Reading a nanobody interface with Gar1

The target is Gar1 from a Candidatus Helarchaeota archaeon, possibly a single domain of the protein. Gar1 belongs to the H/ACA RNA-protein complex, which converts uridine in RNA to pseudouridine.

Target sequence: MRRINKVLHVSNQKHLIVRVAPNQINVLKIGQTVVTENLTKLGRIFDIFGPVNHPFVSIKLNPDIMGAENLVGEMIYSFEEKKSKKRKRNS

Starting nanobody: QVQLQESGGGLVQAGGSLRLSCAASGSTSGINSMGWYRQAPGKLRELVAAINNGGITMYADSVKGRFTISRDNAKNTVYLQMNSLKAEDTAVYYCNARKLRGVVSDAYWGQGTQVTVSS

Structure prediction before any mutation:
């Protein structure tokens, strides 16, 4: 797993917004699973945006996640699952 | 209400191995995950490895392939096998247990065990 950062805020569309370092852009990818320190799956990286020197990542939360505002300030991580059947079906 | 006792730390040569153990006692029902953090002098505490009740594991990229976390559920004990140790692995290693509270968790910490890797 790779550390992303602490959650900055939650958008109205239930995305987590996180500031990241420029050197993280190459290793963070849209669609990566995002987890808490407790290995709770939160959702997936939805977008990587903003200026090259001040990039941000948005995470689209799974619909079953409740209390998303409590995640502000929590450290989150990208988690690369094992090679999965998802790639074979994602065409 | 959860007590965590680490063991297995010490001094080891680079390239060597150590195995850390952490036994949980007290109110252990409701623990959803256990793991290891480390803190080197002048640095923030960082997550090294974690394992949840479903057996899913997570490793920091810096230790992936060298460290293995495992758990004995019957003993409420988590282990960290550390192979191919490097000087940069030198830190105090803390056992951690977490109980879920909604989407966040309550963390419990051990007192730490020193790991020192000499060049």
């Amino acid at each position: 797993m790779r550390r992303i950062n602490k959650v900055l805020h939650v958008s109205n569309q239930k995305h987590l917004i996180v500031r990241v370092a420029p050197n993280q852009i190459n290793v963070l990818k849209i669609g990566q699973t995002v987890v808490t320190e407790n290995l709770t799956k939160l959702g997936r990286i939805f977008d990587i945006f903003g200026p090259v020197n001040h990039p941000f990542v948005s995470i689209k939360l799974n619909p079953d996640i409740m209390g998303a505002e409590n995640l502000v300030g929590e450290m989150i991580y990208s988690f690369e699952e094992k090679k999965s059947k998802k790639r074979k079906r994602n065409s | 209400q959860v007590q965590l006792q680490e063991s297995g730390g010490g001094l080891v040569q680079a390239g060597g191995s150590l195995r850390l153990s952490c036994a949980a006692s007290g109110s252990t029902s409701g623990i959803n995950s256990m793991g290891w953090y480390r803190q080197a002098p002048g640095k923030l505490r960082e997550l090294v490895a974690a394992i949840n009740n479903g057996g899913i594991t997570m490793y920091a990229d810096s230790v992936k392939g060298r460290f293995t976390i495992s758990r004995d559920n019957a003993k409420n004990t988590v282990y960290l096998q550390m192979n191919s140790l490097k000087a940069e692995d030198t830190a105090v290693y803390y056992c951690n247990a977490r109980k879920l509270r909604g989407v966040v968790s309550d963390a419990y910490w051990g007192q730490g065990t020193q790991v020192t890797v000499s060049s």

The site takes in the target's N-terminus, the loop around Glu37, Asn38 and Leu39, a helix carrying Asn70 and Leu71, and a strand bearing Tyr77 and Phe79. Numbering runs sequentially along each chain, without an antibody scheme.

All structures and binding changes here come from computer prediction, not from measurement. Each variant mutates the nanobody and is compared with the template, the best design so far.

Problem: Is predicted binding to the target preserved in the N32D variant?

Solution: Yes, essentially preserved. Asn32 in CDR1 rests against the target's Asn38, while the similarly sized aspartate only grazes it. That contact seems to matter little, and the template keeps asparagine.

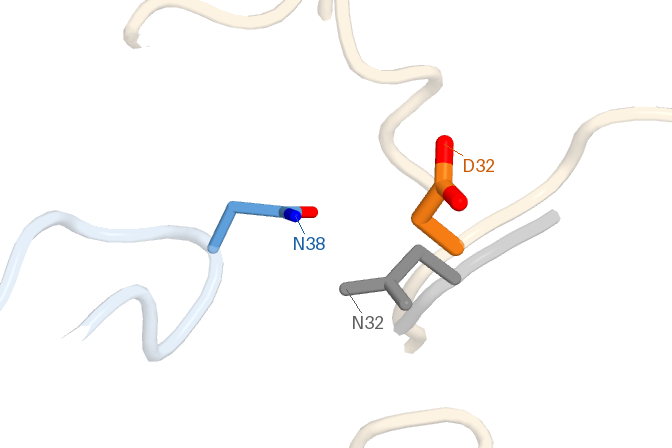
N32D beside target Asn38, with the old side chain gray, the new one orange and target residues blue. The close-ups each come from a single predicted structure, whose polar contacts are dashed; only those that persist from model to model count as bonds in the text.

Problem: For the S33Y variant, which way does predicted binding move?

Solution: Sharply downward. Ser33 in CDR1 hydrogen-bonds to the target's Asn38, but with tyrosine the complex cannot be modelled reliably. The ring probably needs more room than this spot offers.

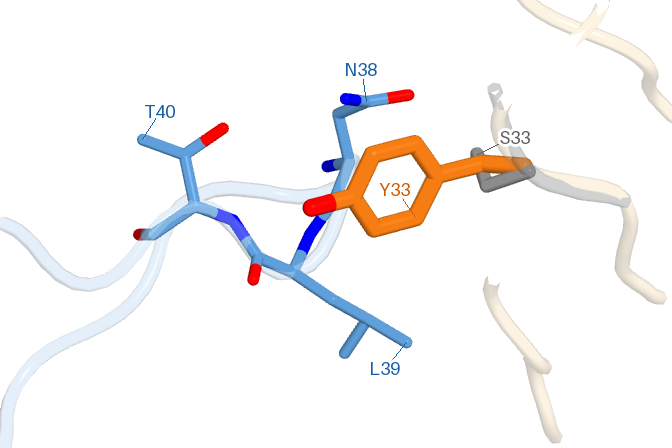
S33Y laid onto the template's pose, near target Asn38, Leu39 and Thr40.

Problem: Should R98K be considered a gain-of-binding variant?

Solution: No, it is predicted to lose binding heavily. Arg98 in CDR3 lies against the target's Glu37 and Asn38 and forms a salt bridge with Glu37. Lysine keeps the charge yet yields no trustworthy pose, suggesting that arginine's reach and flat, hydrogen-bonding tip matter.

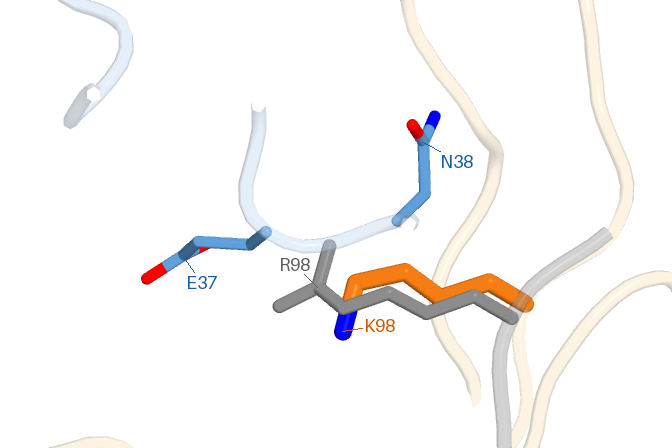
R98K with target Glu37 and Asn38.

Problem: Does the L100F variant preserve predicted binding?

Solution: No, it is reduced. Leucine and phenylalanine at this CDR3 position both touch the target's Asn38, so the contacts do not explain the loss.

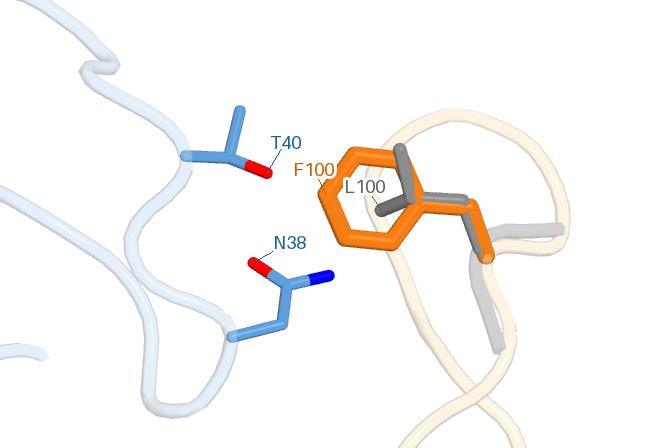
L100F with target Asn38 and Thr40.

Problem: In which direction, if any, does M58V shift modelled binding?

Solution: Downward. Met58 in CDR2 spreads across a hydrophobic patch of the target: Met1, Val35, Leu39, Tyr77 and Phe79. Valine no longer reaches Val35 or Tyr77, and is plausibly too short to fill the space well.

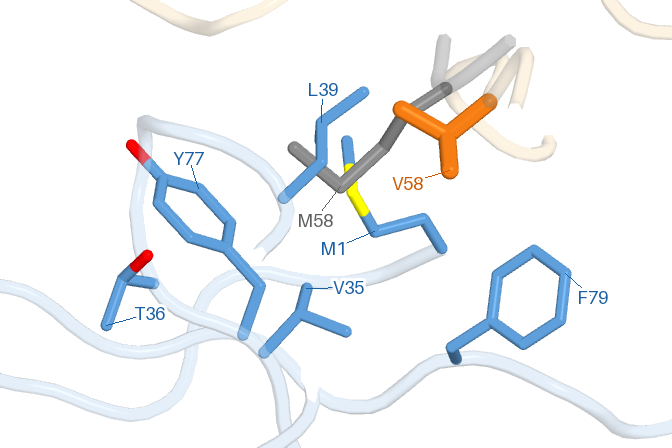
M58V among target Met1, Val35, Leu39, Tyr77 and Phe79.

Problem: Does the combination A50I, N52I and M58W count as a gain-of-binding variant?

Solution: No, the predicted loss is large. In the template, these CDR2 residues all touch the target's Leu39. Enlarging them together leaves no credible pose. Crowding is a reasonable guess, though no single mutation can be blamed.

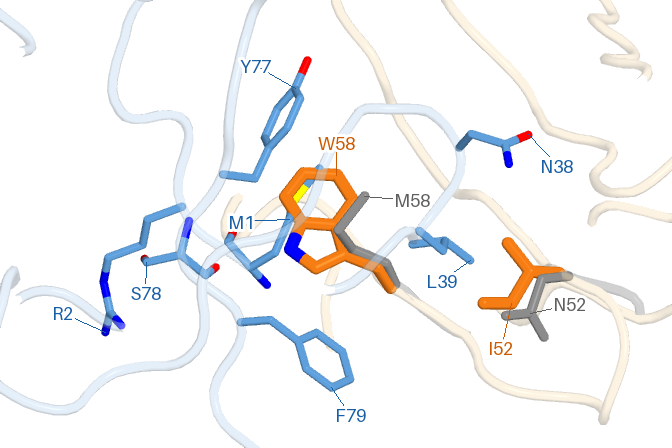
M58W and N52I laid onto the template's pose, near target Met1, Leu39, Tyr77 and Phe79.

Problem: Is predicted binding preserved in the S105I variant?

Solution: No, it is greatly reduced. Ser105 in CDR3 sits against the target's Asn38, and isoleucine leaves the placement of the nanobody uncertain. A branched, greasy side chain probably fits poorly beside that polar amide.

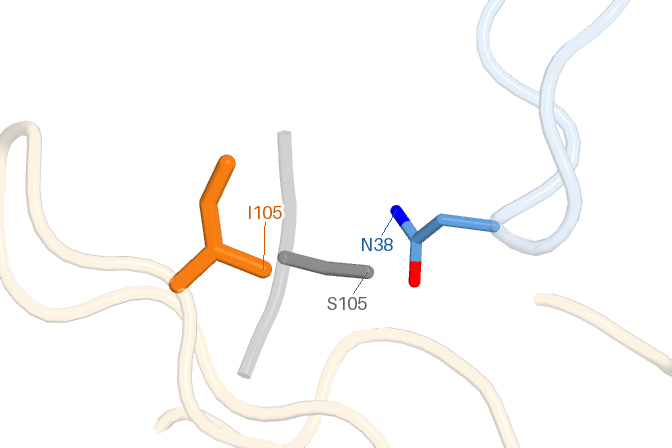
S105I laid onto the template's pose, beside target Asn38.

Problem: For the I56F variant, what is the direction of any predicted change?

Solution: Upward: binding improves. Ile56 in CDR2 hardly reaches the target's Leu39, whereas phenylalanine settles against Leu39, Lys41 and Phe79. The ring likely covers nonpolar surface left open before, perhaps including the lysine's hydrocarbon stem. I56F joins the template.

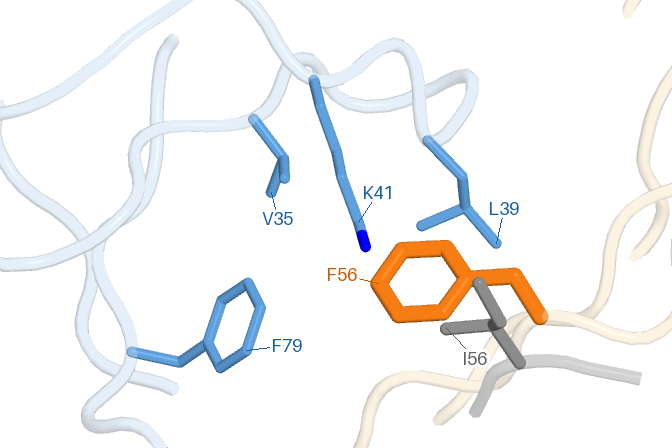
I56F with target Val35, Leu39, Lys41 and Phe79.

Problem: Should the variant with N52G, M58V and R98Y be expected to gain binding?

Solution: No, predicted binding falls steeply, and no dependable pose emerges. In the template, Asn52 and Met58 meet the target's Leu39, and Arg98 pairs with its Glu37. The mutations trim that packing and remove the charge at once, so their effects cannot be separated.

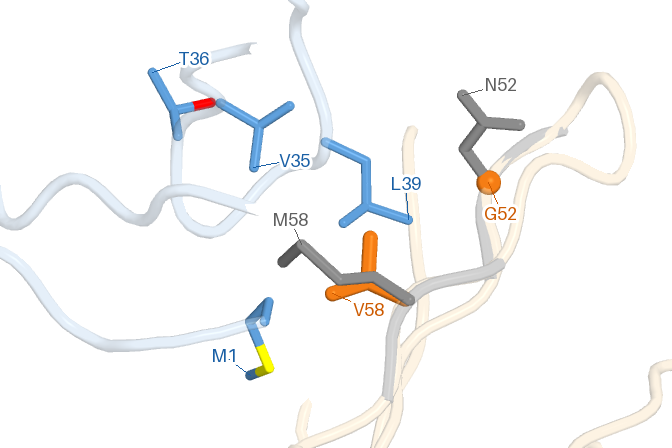
M58V and N52G laid onto the template's pose, near target Met1, Val35, Thr36 and Leu39.

Problem: Does predicted binding hold up in the R98Q variant?

Solution: No, it is reduced. Glutamine still touches the target's Asn38 but loses Glu37, salt bridge included. The nanobody's Asn32 gains a hydrogen bond to the backbone of Asn38, and Ser105 also bonds to that residue, apparently without making up the difference. The contacts do not show why this loss is milder than lysine's on the earlier template.

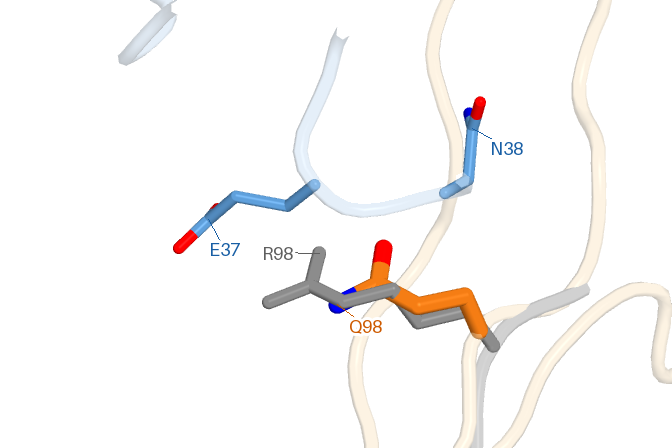
R98Q with target Glu37 and Asn38.

Problem: Which way does V104I move computed binding?

Solution: There is no clear change. Valine and isoleucine at this CDR3 position both lean on the target's Asn70 and Glu74. The extra carbon finds no new partner, and Val104 stays.

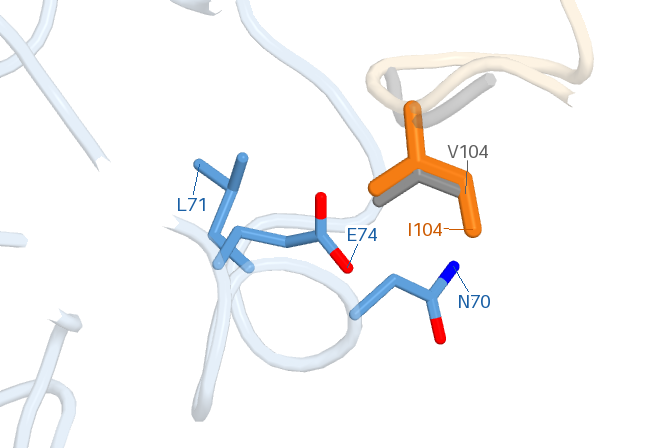
V104I with target Asn70, Leu71 and Glu74.

Problem: With Phe56 in the template, is S33Y a gain-of-binding variant?

Solution: No, the predicted loss is again large, with no reliable pose. Ser33 only brushes the target's Asn38 in this template, so tyrosine's bulk is a likelier cause than a missing hydrogen bond.

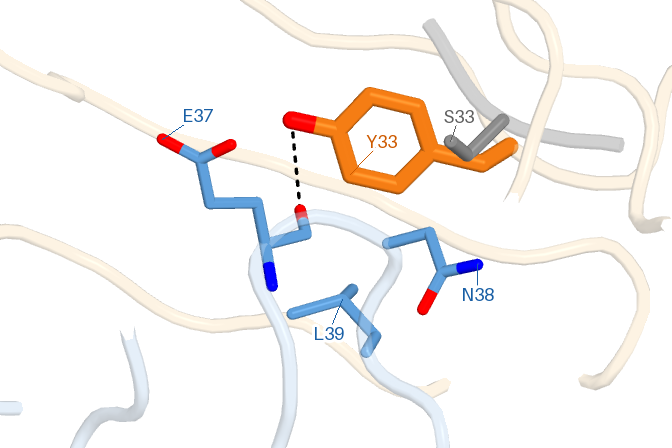
S33Y with target Glu37, Asn38 and Leu39.

Problem: Is modelled binding preserved in the A50F variant?

Solution: No, it drops severely. Ala50 in CDR2 nestles against the target's Leu39, and phenylalanine gives no convincing complex. The methyl group probably fills the available space already, which also fits the earlier result with A50I among other mutations.

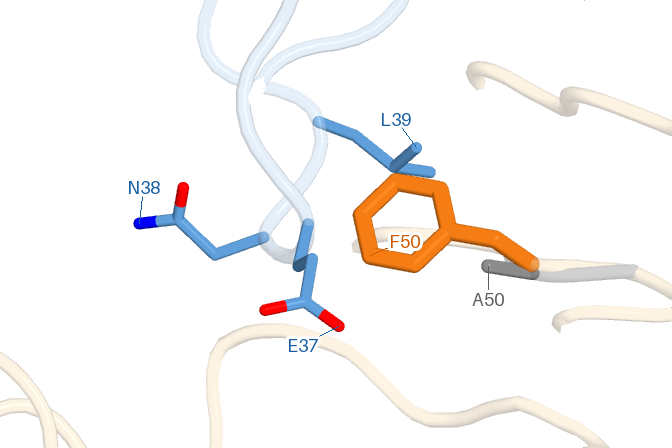
A50F laid onto the template's pose, near target Glu37, Asn38 and Leu39.

Problem: For the S105G variant, in which direction does predicted binding go?

Solution: Downward. Glycine nearly loses serine's contact with the target's Asn38, although the nanobody's Asn32 picks up a hydrogen bond to that residue's backbone. Taken with S105I, this suggests that the position prefers a side chain, but a small one.

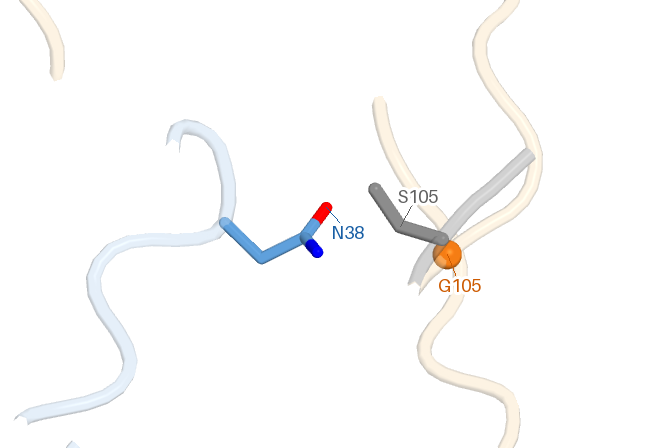
S105G beside target Asn38.

Problem: Should Y59A be classed as a gain-of-binding variant?

Solution: Yes, it is predicted to gain binding. Position 59 in CDR2 hydrogen-bonds to the target's Met1 backbone to backbone, which alanine does just as tyrosine did. Elsewhere, the nanobody's Leu100 slips away from target Asn38. These contacts do not account for the improvement. Y59A is carried forward.

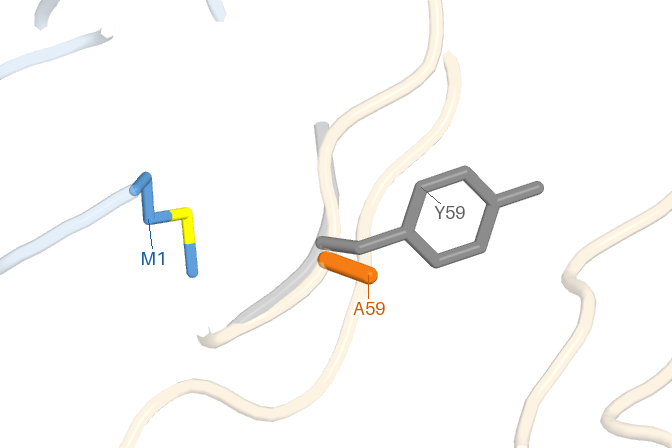
Y59A with target Met1.

Problem: Is predicted binding preserved when I51M, A59E and V103Y are combined?

Solution: No, it is reduced. In CDR2, Met51 skims the target's Leu39 as isoleucine did, and Glu59 keeps the backbone bond to Met1. In CDR3, Val103 touches target Leu71; tyrosine adds Ile65 and Met66 and hydrogen-bonds to the backbones of Asp64 and Met66. The nanobody's Leu100 regains Asn38, while Val104 loses Asn70. More contacts need not mean a better design, and the responsible mutation is unclear.

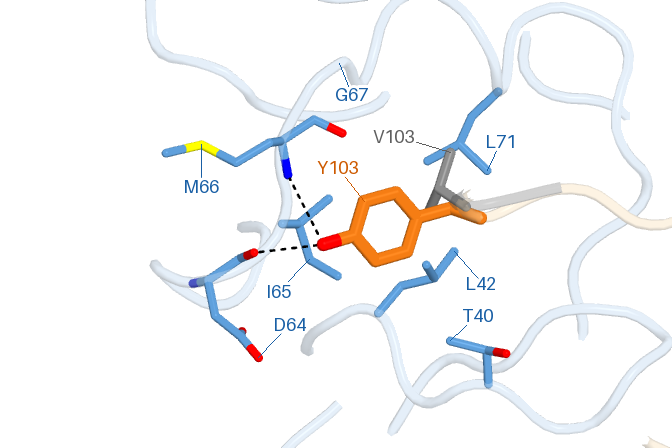
V103Y with target Asp64, Ile65, Met66 and Leu71.

Problem: For the variant with S33A, M58L and V103I, which way does predicted binding move?

Solution: Upward: binding improves. Ala33 lies against the target's Asn38, as serine does in this template. Leu58 keeps methionine's contacts with Met1, Leu39 and Phe79 but gives up Val35. Ile103 extends from Leu71 to Leu42 and Ile65, a hydrophobic cluster that should suit it. That packing may help, but the gain belongs to the mutations as a set, and all are kept.

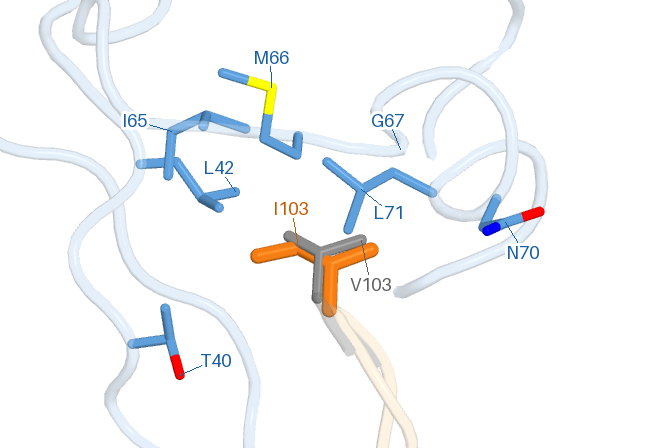
V103I with target Leu42, Ile65 and Leu71.

This variant is the best overall, carrying S33A, I56F, M58L, Y59A and V103I. Its interface is modelled with confidence, and its predicted binding is far better than that of the starting design.

Final nanobody: QVQLQESGGGLVQAGGSLRLSCAASGSTSGINAMGWYRQAPGKLRELVAAINNGGFTLAADSVKGRFTISRDNAKNTVYLQMNSLKAEDTAVYYCNARKLRGIVSDAYWGQGTQVTVSS

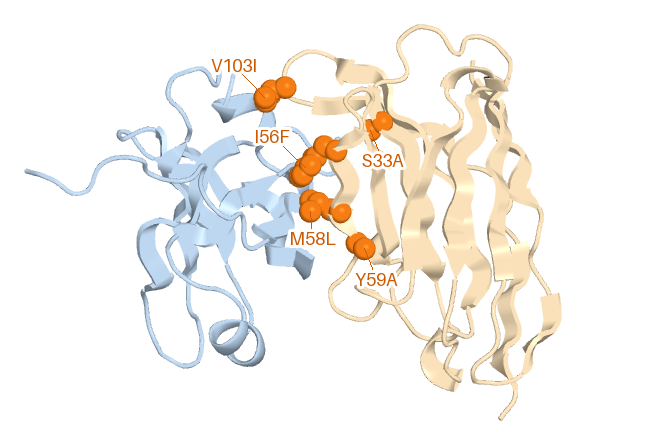
The whole final complex, with the target pale blue, the nanobody pale orange and side chains that differ from the start as orange spheres.

What, then, does Gar1 want from a binder? Over the target's hydrophobic patch around Leu39 and Phe79, the predictions favor an aromatic ring at nanobody position 56 and leucine or methionine at 58. At 103, isoleucine facing the target's Leu42, Ile65 and Leu71 is part of the best combination.

At the target's polar loop, they favor Arg98 paired with Glu37, and small residues beside Asn38: alanine or serine at 33, and serine at 105. The nanobody's Tyr37 also hydrogen-bonds to Glu37, and its Asp61 holds the target's Met1 backbone and forms a salt bridge with Arg2, though neither is tested by mutation. Position 59 binds through its backbone, and alanine is favored there over tyrosine.

The predictions argue against bulk at nanobody positions 33, 50 and 105, glycine at 105, valine at 58, phenylalanine at 100, and replacing Arg98, even with lysine.